# Fitting a nanobody to a mixed surface on lysozyme

A protein surface that mixes charged and greasy side chains poses an awkward chemical problem. Covering a hydrophobic patch releases water and usually favors binding, but covering a charge has a cost unless a partner replaces the water it loses. The site on lysozyme considered here is such a mixture, with acids, polar groups and hydrophobic residues side by side on a largely helical face.

The lysozyme target: MNIVDLIALFEGYRARAYHCSEGYPTIGYGKKLGPKGAPLDFYQLEVSERVAKFWLEEDIRELAPVANTLCPGLDGVRHGALISMVYQMGERGVKKFKKMLSALAAGDWQRAHDEALDSVWANQTPHRAQKTAIMLLTGEWPA

The starting binder, a 113-residue nanobody: QVQLQESGGGLVQPGGSLRLSCAASGTISNINAMGWYRQAPGKERELVASITSKGRTYYAESVEGRFTISRDNVKNTLYLQMNSLKPEDTAMYYCRDFNTQSWGQGTQVTVSS

The structures and binding effects described here all come from prediction, and none is measured. Residues are numbered sequentially along each chain, not by an antibody scheme. Each round applies one or more swaps to the nanobody and compares the result with the baseline, the best design so far.

At the outset, the nanobody's first two binding loops, CDR1 and CDR2, meet the target around Q110, H113 and D114. CDR3 and parts of the framework cover the target's I134, L137, T138 and E140.

## 1. What do I31P, Y58I and F98K do together?

The trio scores far below the starting design. In the baseline, the nanobody's I31 backbone hydrogen-bonds to the target's Q110, Y58 rests against I134, and F98 covers L137 and T138. The variant has no reliable predicted placement. Proline constrains the backbone, isoleucine shortens the reach at 58, and lysine brings charge to a greasy patch, so any of them could be responsible.

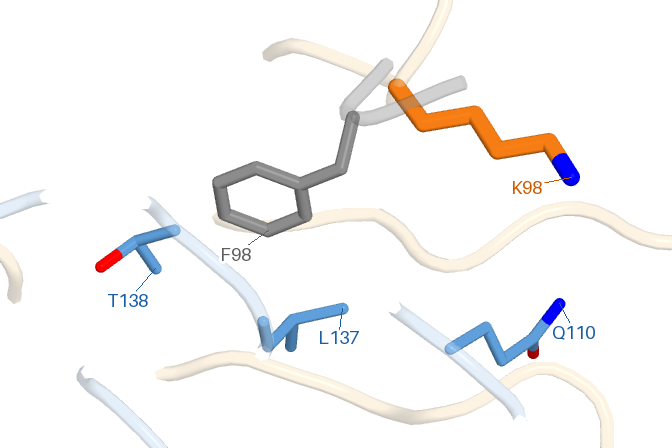
F98K laid onto the earlier design's pose near Q110, L137 and T138, with the old side chain gray, the new one orange and target residues blue. Only one of the repeated predictions is pictured each time, with dashes for its possible hydrogen bonds; some don't hold up in repeat predictions, and the text doesn't count them.

## 2. How does T52K fare?

T52K is far less likely to bind, by the model. The CDR2 threonine nestles among the target's Q110, H113 and D114, hydrogen-bonding to the aspartate. Lysine could in principle pair with that acid, but no convincing complex emerges. The space probably suits a short side chain with a well-placed hydroxyl.

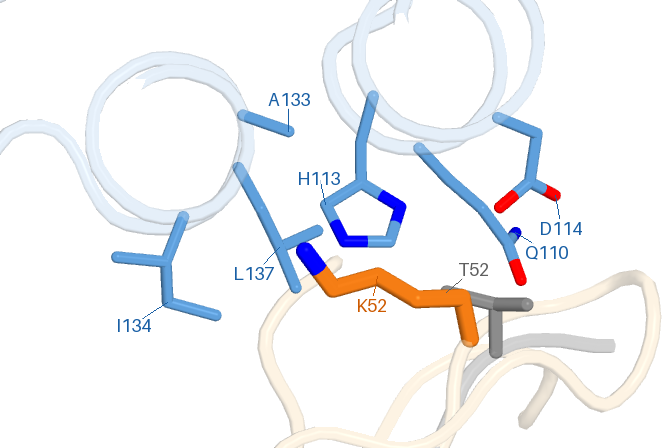
T52K laid onto the earlier design's pose, with the target's Q110, H113, D114 and L137.

## 3. What happens with R56F?

R56F comes out ahead in the prediction and becomes the baseline. The CDR2 arginine lies against the target's H113, D114 and L117 without forming a salt bridge, and phenylalanine keeps the same neighbors. A ring plausibly covers the leucine better, with no charge to pull out of water. Elsewhere, the nanobody's framework E61 gains a salt bridge to the target's K131, which may also contribute.

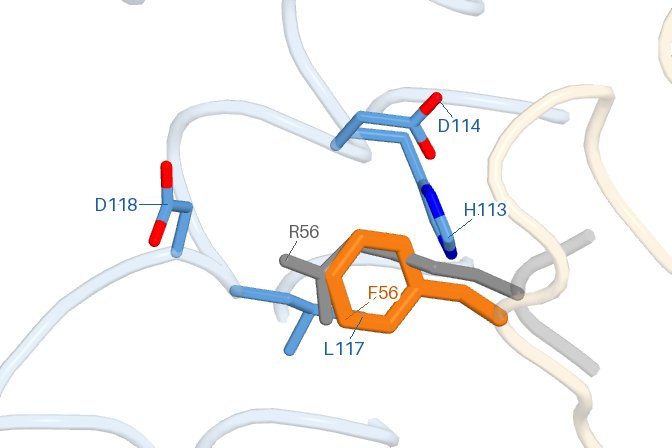
R56F beside the target's H113, D114, L117 and D118.

## 4. What does S50W change?

S50W is expected to hurt badly. The CDR2 serine only grazes the target's I134 and L137, which might suggest room for a hydrophobic group. With tryptophan, however, the model cannot place the nanobody with confidence. The gap is probably too small for such a large ring system.

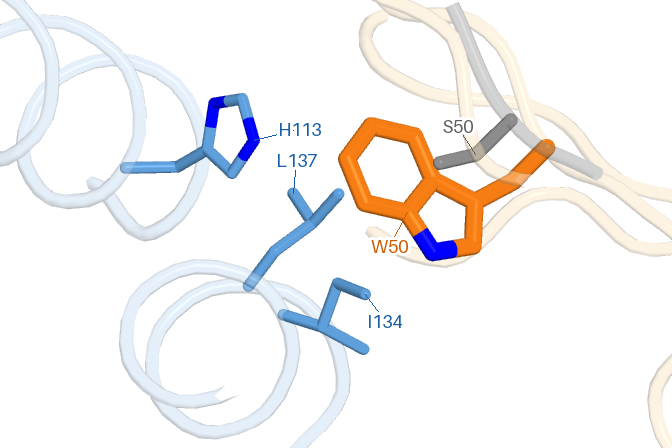
S50W with the target's H113, I134 and L137.

## 5. How do S50N, S53T and Y58D combine?

Together they score far below the baseline, and the binding arrangement becomes uncertain. All sit in CDR2, where S53 hydrogen-bonds to the target's Q110 through both backbone and side chain, while S50 and Y58 face I134. Threonine keeps the hydroxyl but adds a branch, and the other swaps bring an amide and an acid toward hydrophobic surface. Their separate effects are unknown.

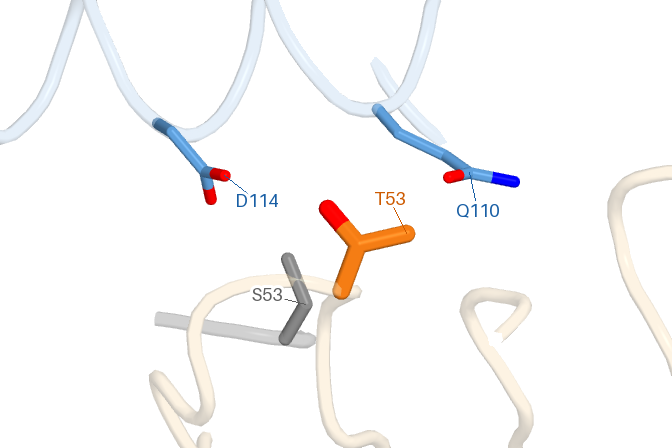
S53T near the target's Q110 and D114.

## 6. Where do I31L, F56A and F98L leave the design?

This set comes out far behind in the prediction. The nanobody's L31 keeps the backbone bond to the target's Q110. But A56 merely brushes H113, giving up D114 and L117, and L98 holds L137 while losing T138. The unchanged T52 also lets go of H113 and D114. Removing both rings seems to loosen the wider interface, though no single swap can be blamed.

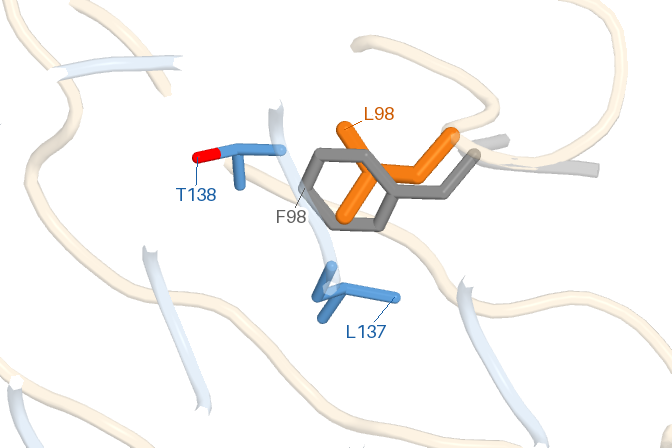
F98L next to the target's L137 and T138.

## 7. What is the effect of Y58N?

Y58N scores below the baseline. Where the CDR2 tyrosine leans on the target's I134, asparagine touches both I134 and Q130 and hydrogen-bonds to H113 and Q130. The nanobody's K54 even gains a salt bridge to the target's E115. These additions do not explain the decline. Perhaps the new bonds only replace bonds to water, while the ring's broad cover is lost.

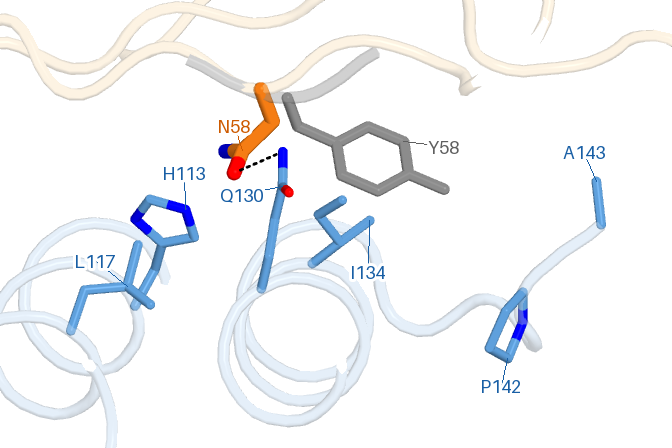
Y58N among the target's H113, L117, Q130 and I134.

## 8. How does the model respond to K54R?

K54R is expected to help, and it joins R56F in the baseline. The CDR2 lysine rests against the target's D114. Arginine keeps that contact and adds salt bridges to E115 and D118, although the nanobody's F56 slips away from H113. The charge is unchanged, so the gain likely comes from arginine's reach and its broad guanidinium tip, which can span neighboring acids.

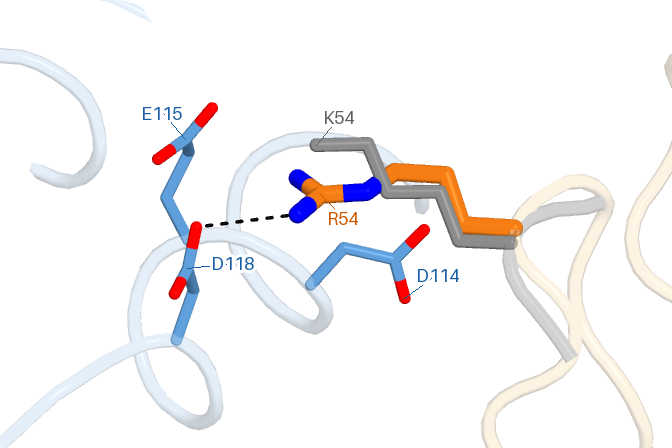
K54R with the target's D114, E115 and D118.

## 9. What comes of Y58Q?

With Y58Q, the nanobody is far less likely to bind, by the model. Its tyrosine now lies across the target's Q130 and I134, whereas glutamine yields no dependable pose. Both amides tried here fall short, suggesting that the ring matters, though the contacts do not show why glutamine does so poorly.

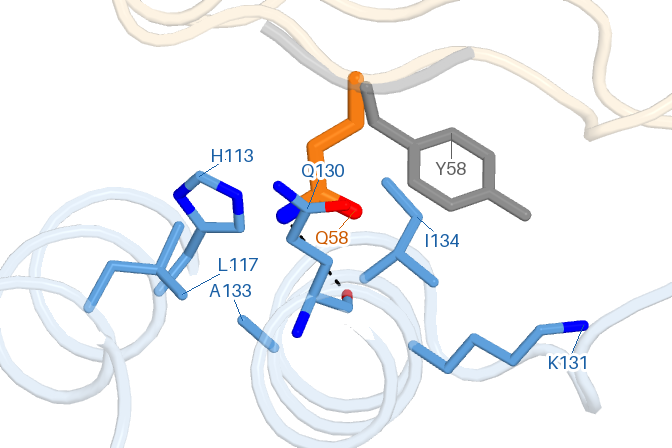
Y58Q near the target's H113, Q130, K131 and I134.

## 10. What follows from A33L, R54L and F98T?

The combination scores far below the baseline, with no settled fit to the target. In CDR1, A33 tucks against the target's Q110 and L137 and bonds to Q110 through its backbone, so leucine may crowd it. R54L removes the charge that pairs with E115 and D118, and F98T shrinks the cover over L137 and T138. Each is a plausible liability.

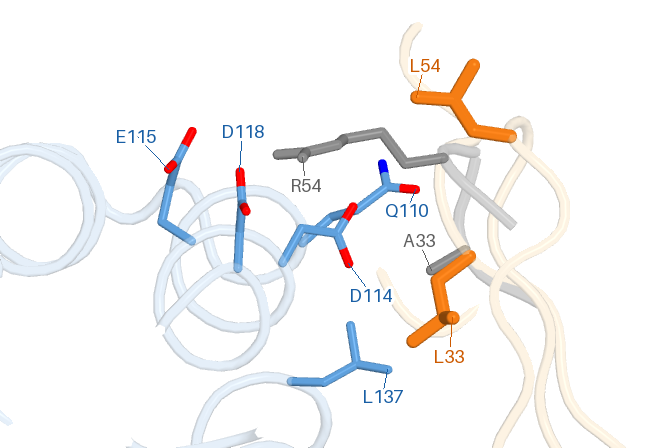
A33L and R54L laid onto the earlier design's pose, with the target's Q110, D114, E115, D118 and L137.

## 11. How do S29F, I31E and R96K play out?

The variant comes out ahead in the prediction, and all three swaps enter the baseline. In CDR1, neither serine nor phenylalanine at 29 touches the target consistently, and E31 keeps the backbone bond to Q110. In CDR3, R96's salt bridge to the target's E140 dwindles to a glancing contact from lysine. The contacts do not account for the gain, and no individual swap can take the credit.

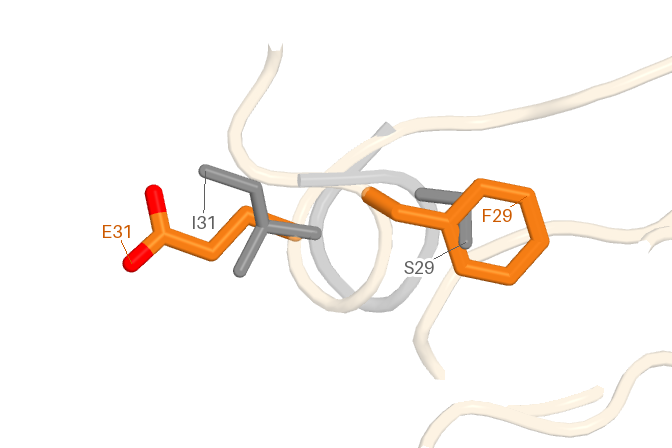
I31E and S29F, with no target residue close enough to be drawn.

## 12. What difference does R54H make?

R54H is expected to hurt a great deal. Histidine hydrogen-bonds to the target's D114 but loses arginine's salt bridges to E115 and D118. A new contact between the nanobody's Y58 and the target's K131 does not compensate. Being shorter and mostly neutral, histidine is probably a poorer partner for this acidic cluster than either basic residue seen here.

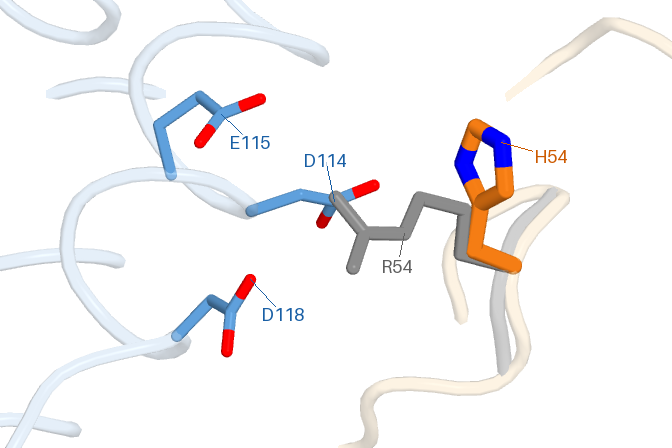
R54H beside the target's D114, E115 and D118.

## 13. What happens under A33R, S50E and T52G?

These swaps land far behind the baseline in the prediction, leaving the pose unresolved. The nanobody's A33 and S50 are small residues by the target's L137, and both become large and charged. Glycine at 52 removes the hydroxyl that bonds to D114. Crowding, buried charge and the lost bond could all contribute.

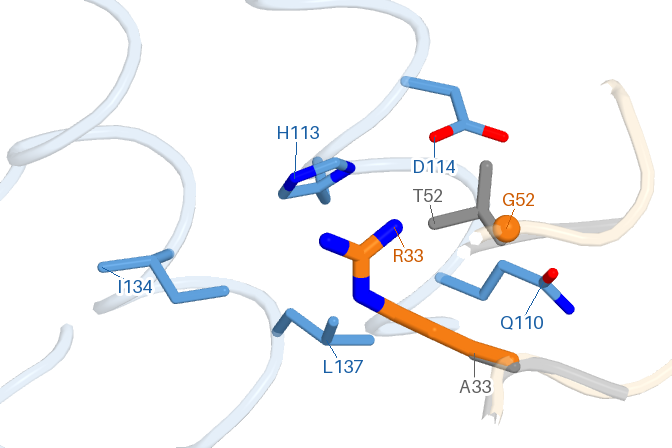
A33R and T52G laid onto the earlier design's pose, with the target's Q110, H113, D114 and L137.

## 14. How does S50G compare?

S50G scores far below the baseline. Serine's light touch on the target's I134 and L137 disappears, and the changes spread. The nanobody's L47 loses I134 and its T52 loses D114, hydrogen bond included, although F56 regains H113. Since tryptophan also fares badly, serine may be just the size to fit while keeping its neighbors in position.

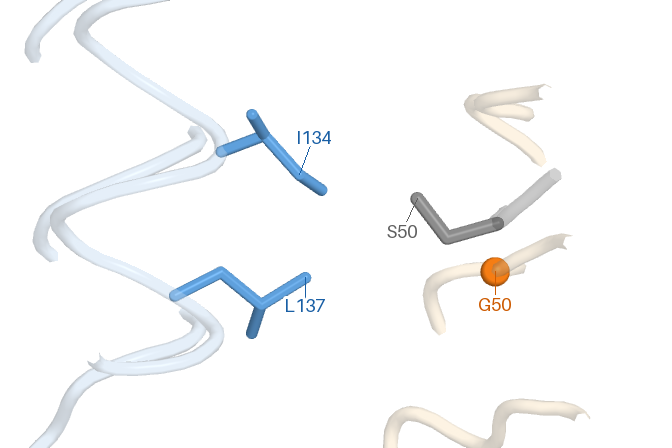
S50G with the target's I134 and L137.

## 15. What do S50N, S53I and F56G add up to?

This design is far less likely to bind, by the model, which finds no clear way to dock it. Within CDR2, asparagine enlarges position 50, and isoleucine removes the hydroxyl that bonds to the target's Q110. Glycine deletes the ring now covering D114, L117 and D118. The round cannot say which change matters most.

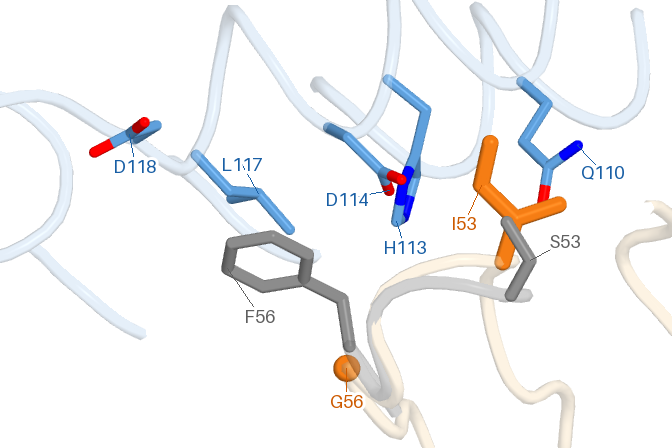
F56G and S53I laid onto the earlier design's pose, with the target's Q110, D114, L117 and D118.

## 16. How do A33S, Y58R and F98L perform?

The group comes out far behind in the prediction, with no trustworthy pose. Serine adds polarity near the target's L137, arginine puts a charge where tyrosine covers Q130 and I134, and leucine replaces the ring over L137 and T138. Poorer cover of this hydrophobic stretch is a reasonable guess at the cause.

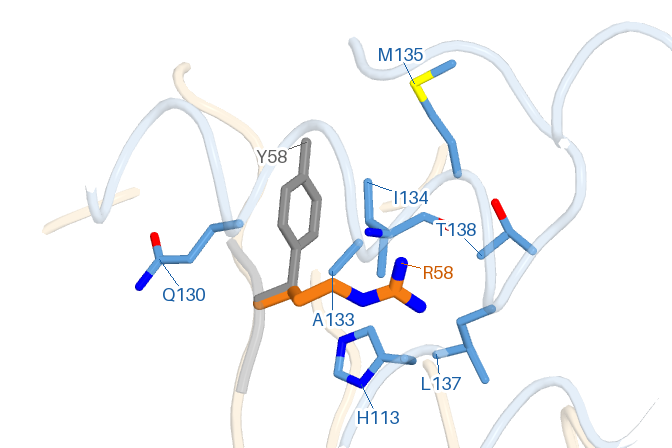
Y58R laid onto the earlier design's pose, with the target's H113, Q130, I134 and L137.

## 17. What results from E31D, S50D and F98R?

Together they are expected to hurt severely, and the nanobody's placement is again in doubt. E31D shortens a residue that holds the target's Q110 through its backbone. The other swaps introduce charges where S50 and F98 face I134, L137 and T138, none of which offers an opposite charge. That mismatch is a likely culprit, though it is not isolated.

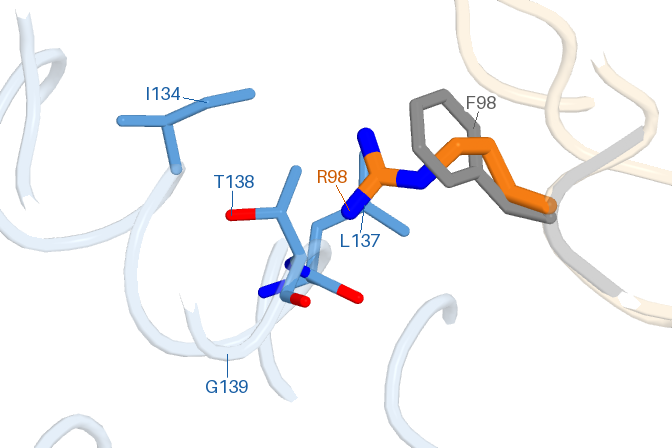
F98R laid onto the earlier design's pose, with the target's I134, L137, T138 and G139.

## 18. Where does T52D land?

T52D scores far below the baseline and gives no credible complex. Threonine fits against the target's Q110 and H113 and hydrogen-bonds to D114, whereas aspartate would set one acid against another. Repulsion may contribute, but lysine also fares badly here, so the broader preference seems to be for a compact, neutral hydrogen-bond donor.

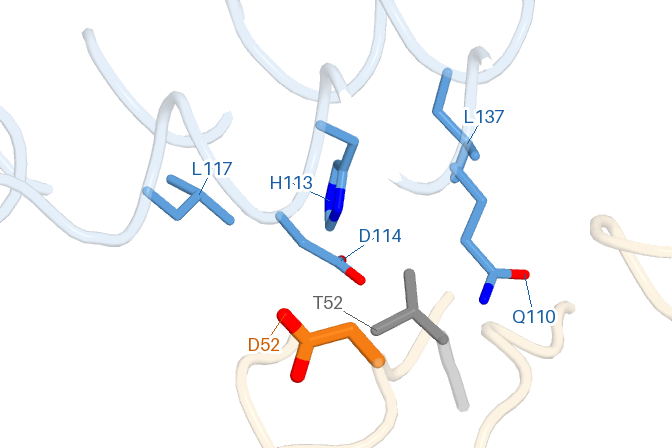
T52D among the target's Q110, H113, D114 and L117.

## What this lysozyme site wants from a binder

The best design is the one from round 11, carrying S29F, I31E, K54R, R56F and R96K. It scores far above the start, and its interface is predicted with confidence.

Its sequence: QVQLQESGGGLVQPGGSLRLSCAASGTIFNENAMGWYRQAPGKERELVASITSRGFTYYAESVEGRFTISRDNVKNTLYLQMNSLKPEDTAMYYCKDFNTQSWGQGTQVTVSS

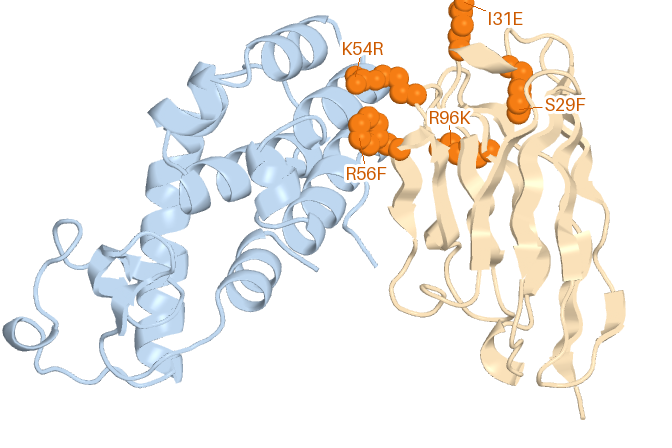
The whole final complex, with the target pale blue, the binder pale orange and side chains that differ from the start as orange spheres.

The clearest preferences lie in the nanobody's CDR2. The predictions favor arginine at 54 to reach the target's E115 and D118, phenylalanine at 56 to cover L117, and tyrosine at 58 over Q130 and I134. They also favor keeping the small hydroxyl residues S50 and T52, the latter bonded to the target's D114.

The nanobody's A33, S53 and F98 look worth keeping, although they change only alongside other swaps. A33 and S53 hold the target's Q110, as does the backbone at 31, while F98 covers L137 and T138. The framework adds contacts that no swap tests directly: the nanobody's Y37 meets E140, L47 meets I134, and E61 meets H127 and K131.

The predictions argue against bulk or glycine at 50, either charge at 52, histidine at 54 and an amide in place of the ring at 58. Less directly, they discourage charges against the target's I134 and L137. They favor a binder that meets the acidic cluster with a long positive side chain, covers hydrophobic patches with rings, and keeps small residues where the fit is close.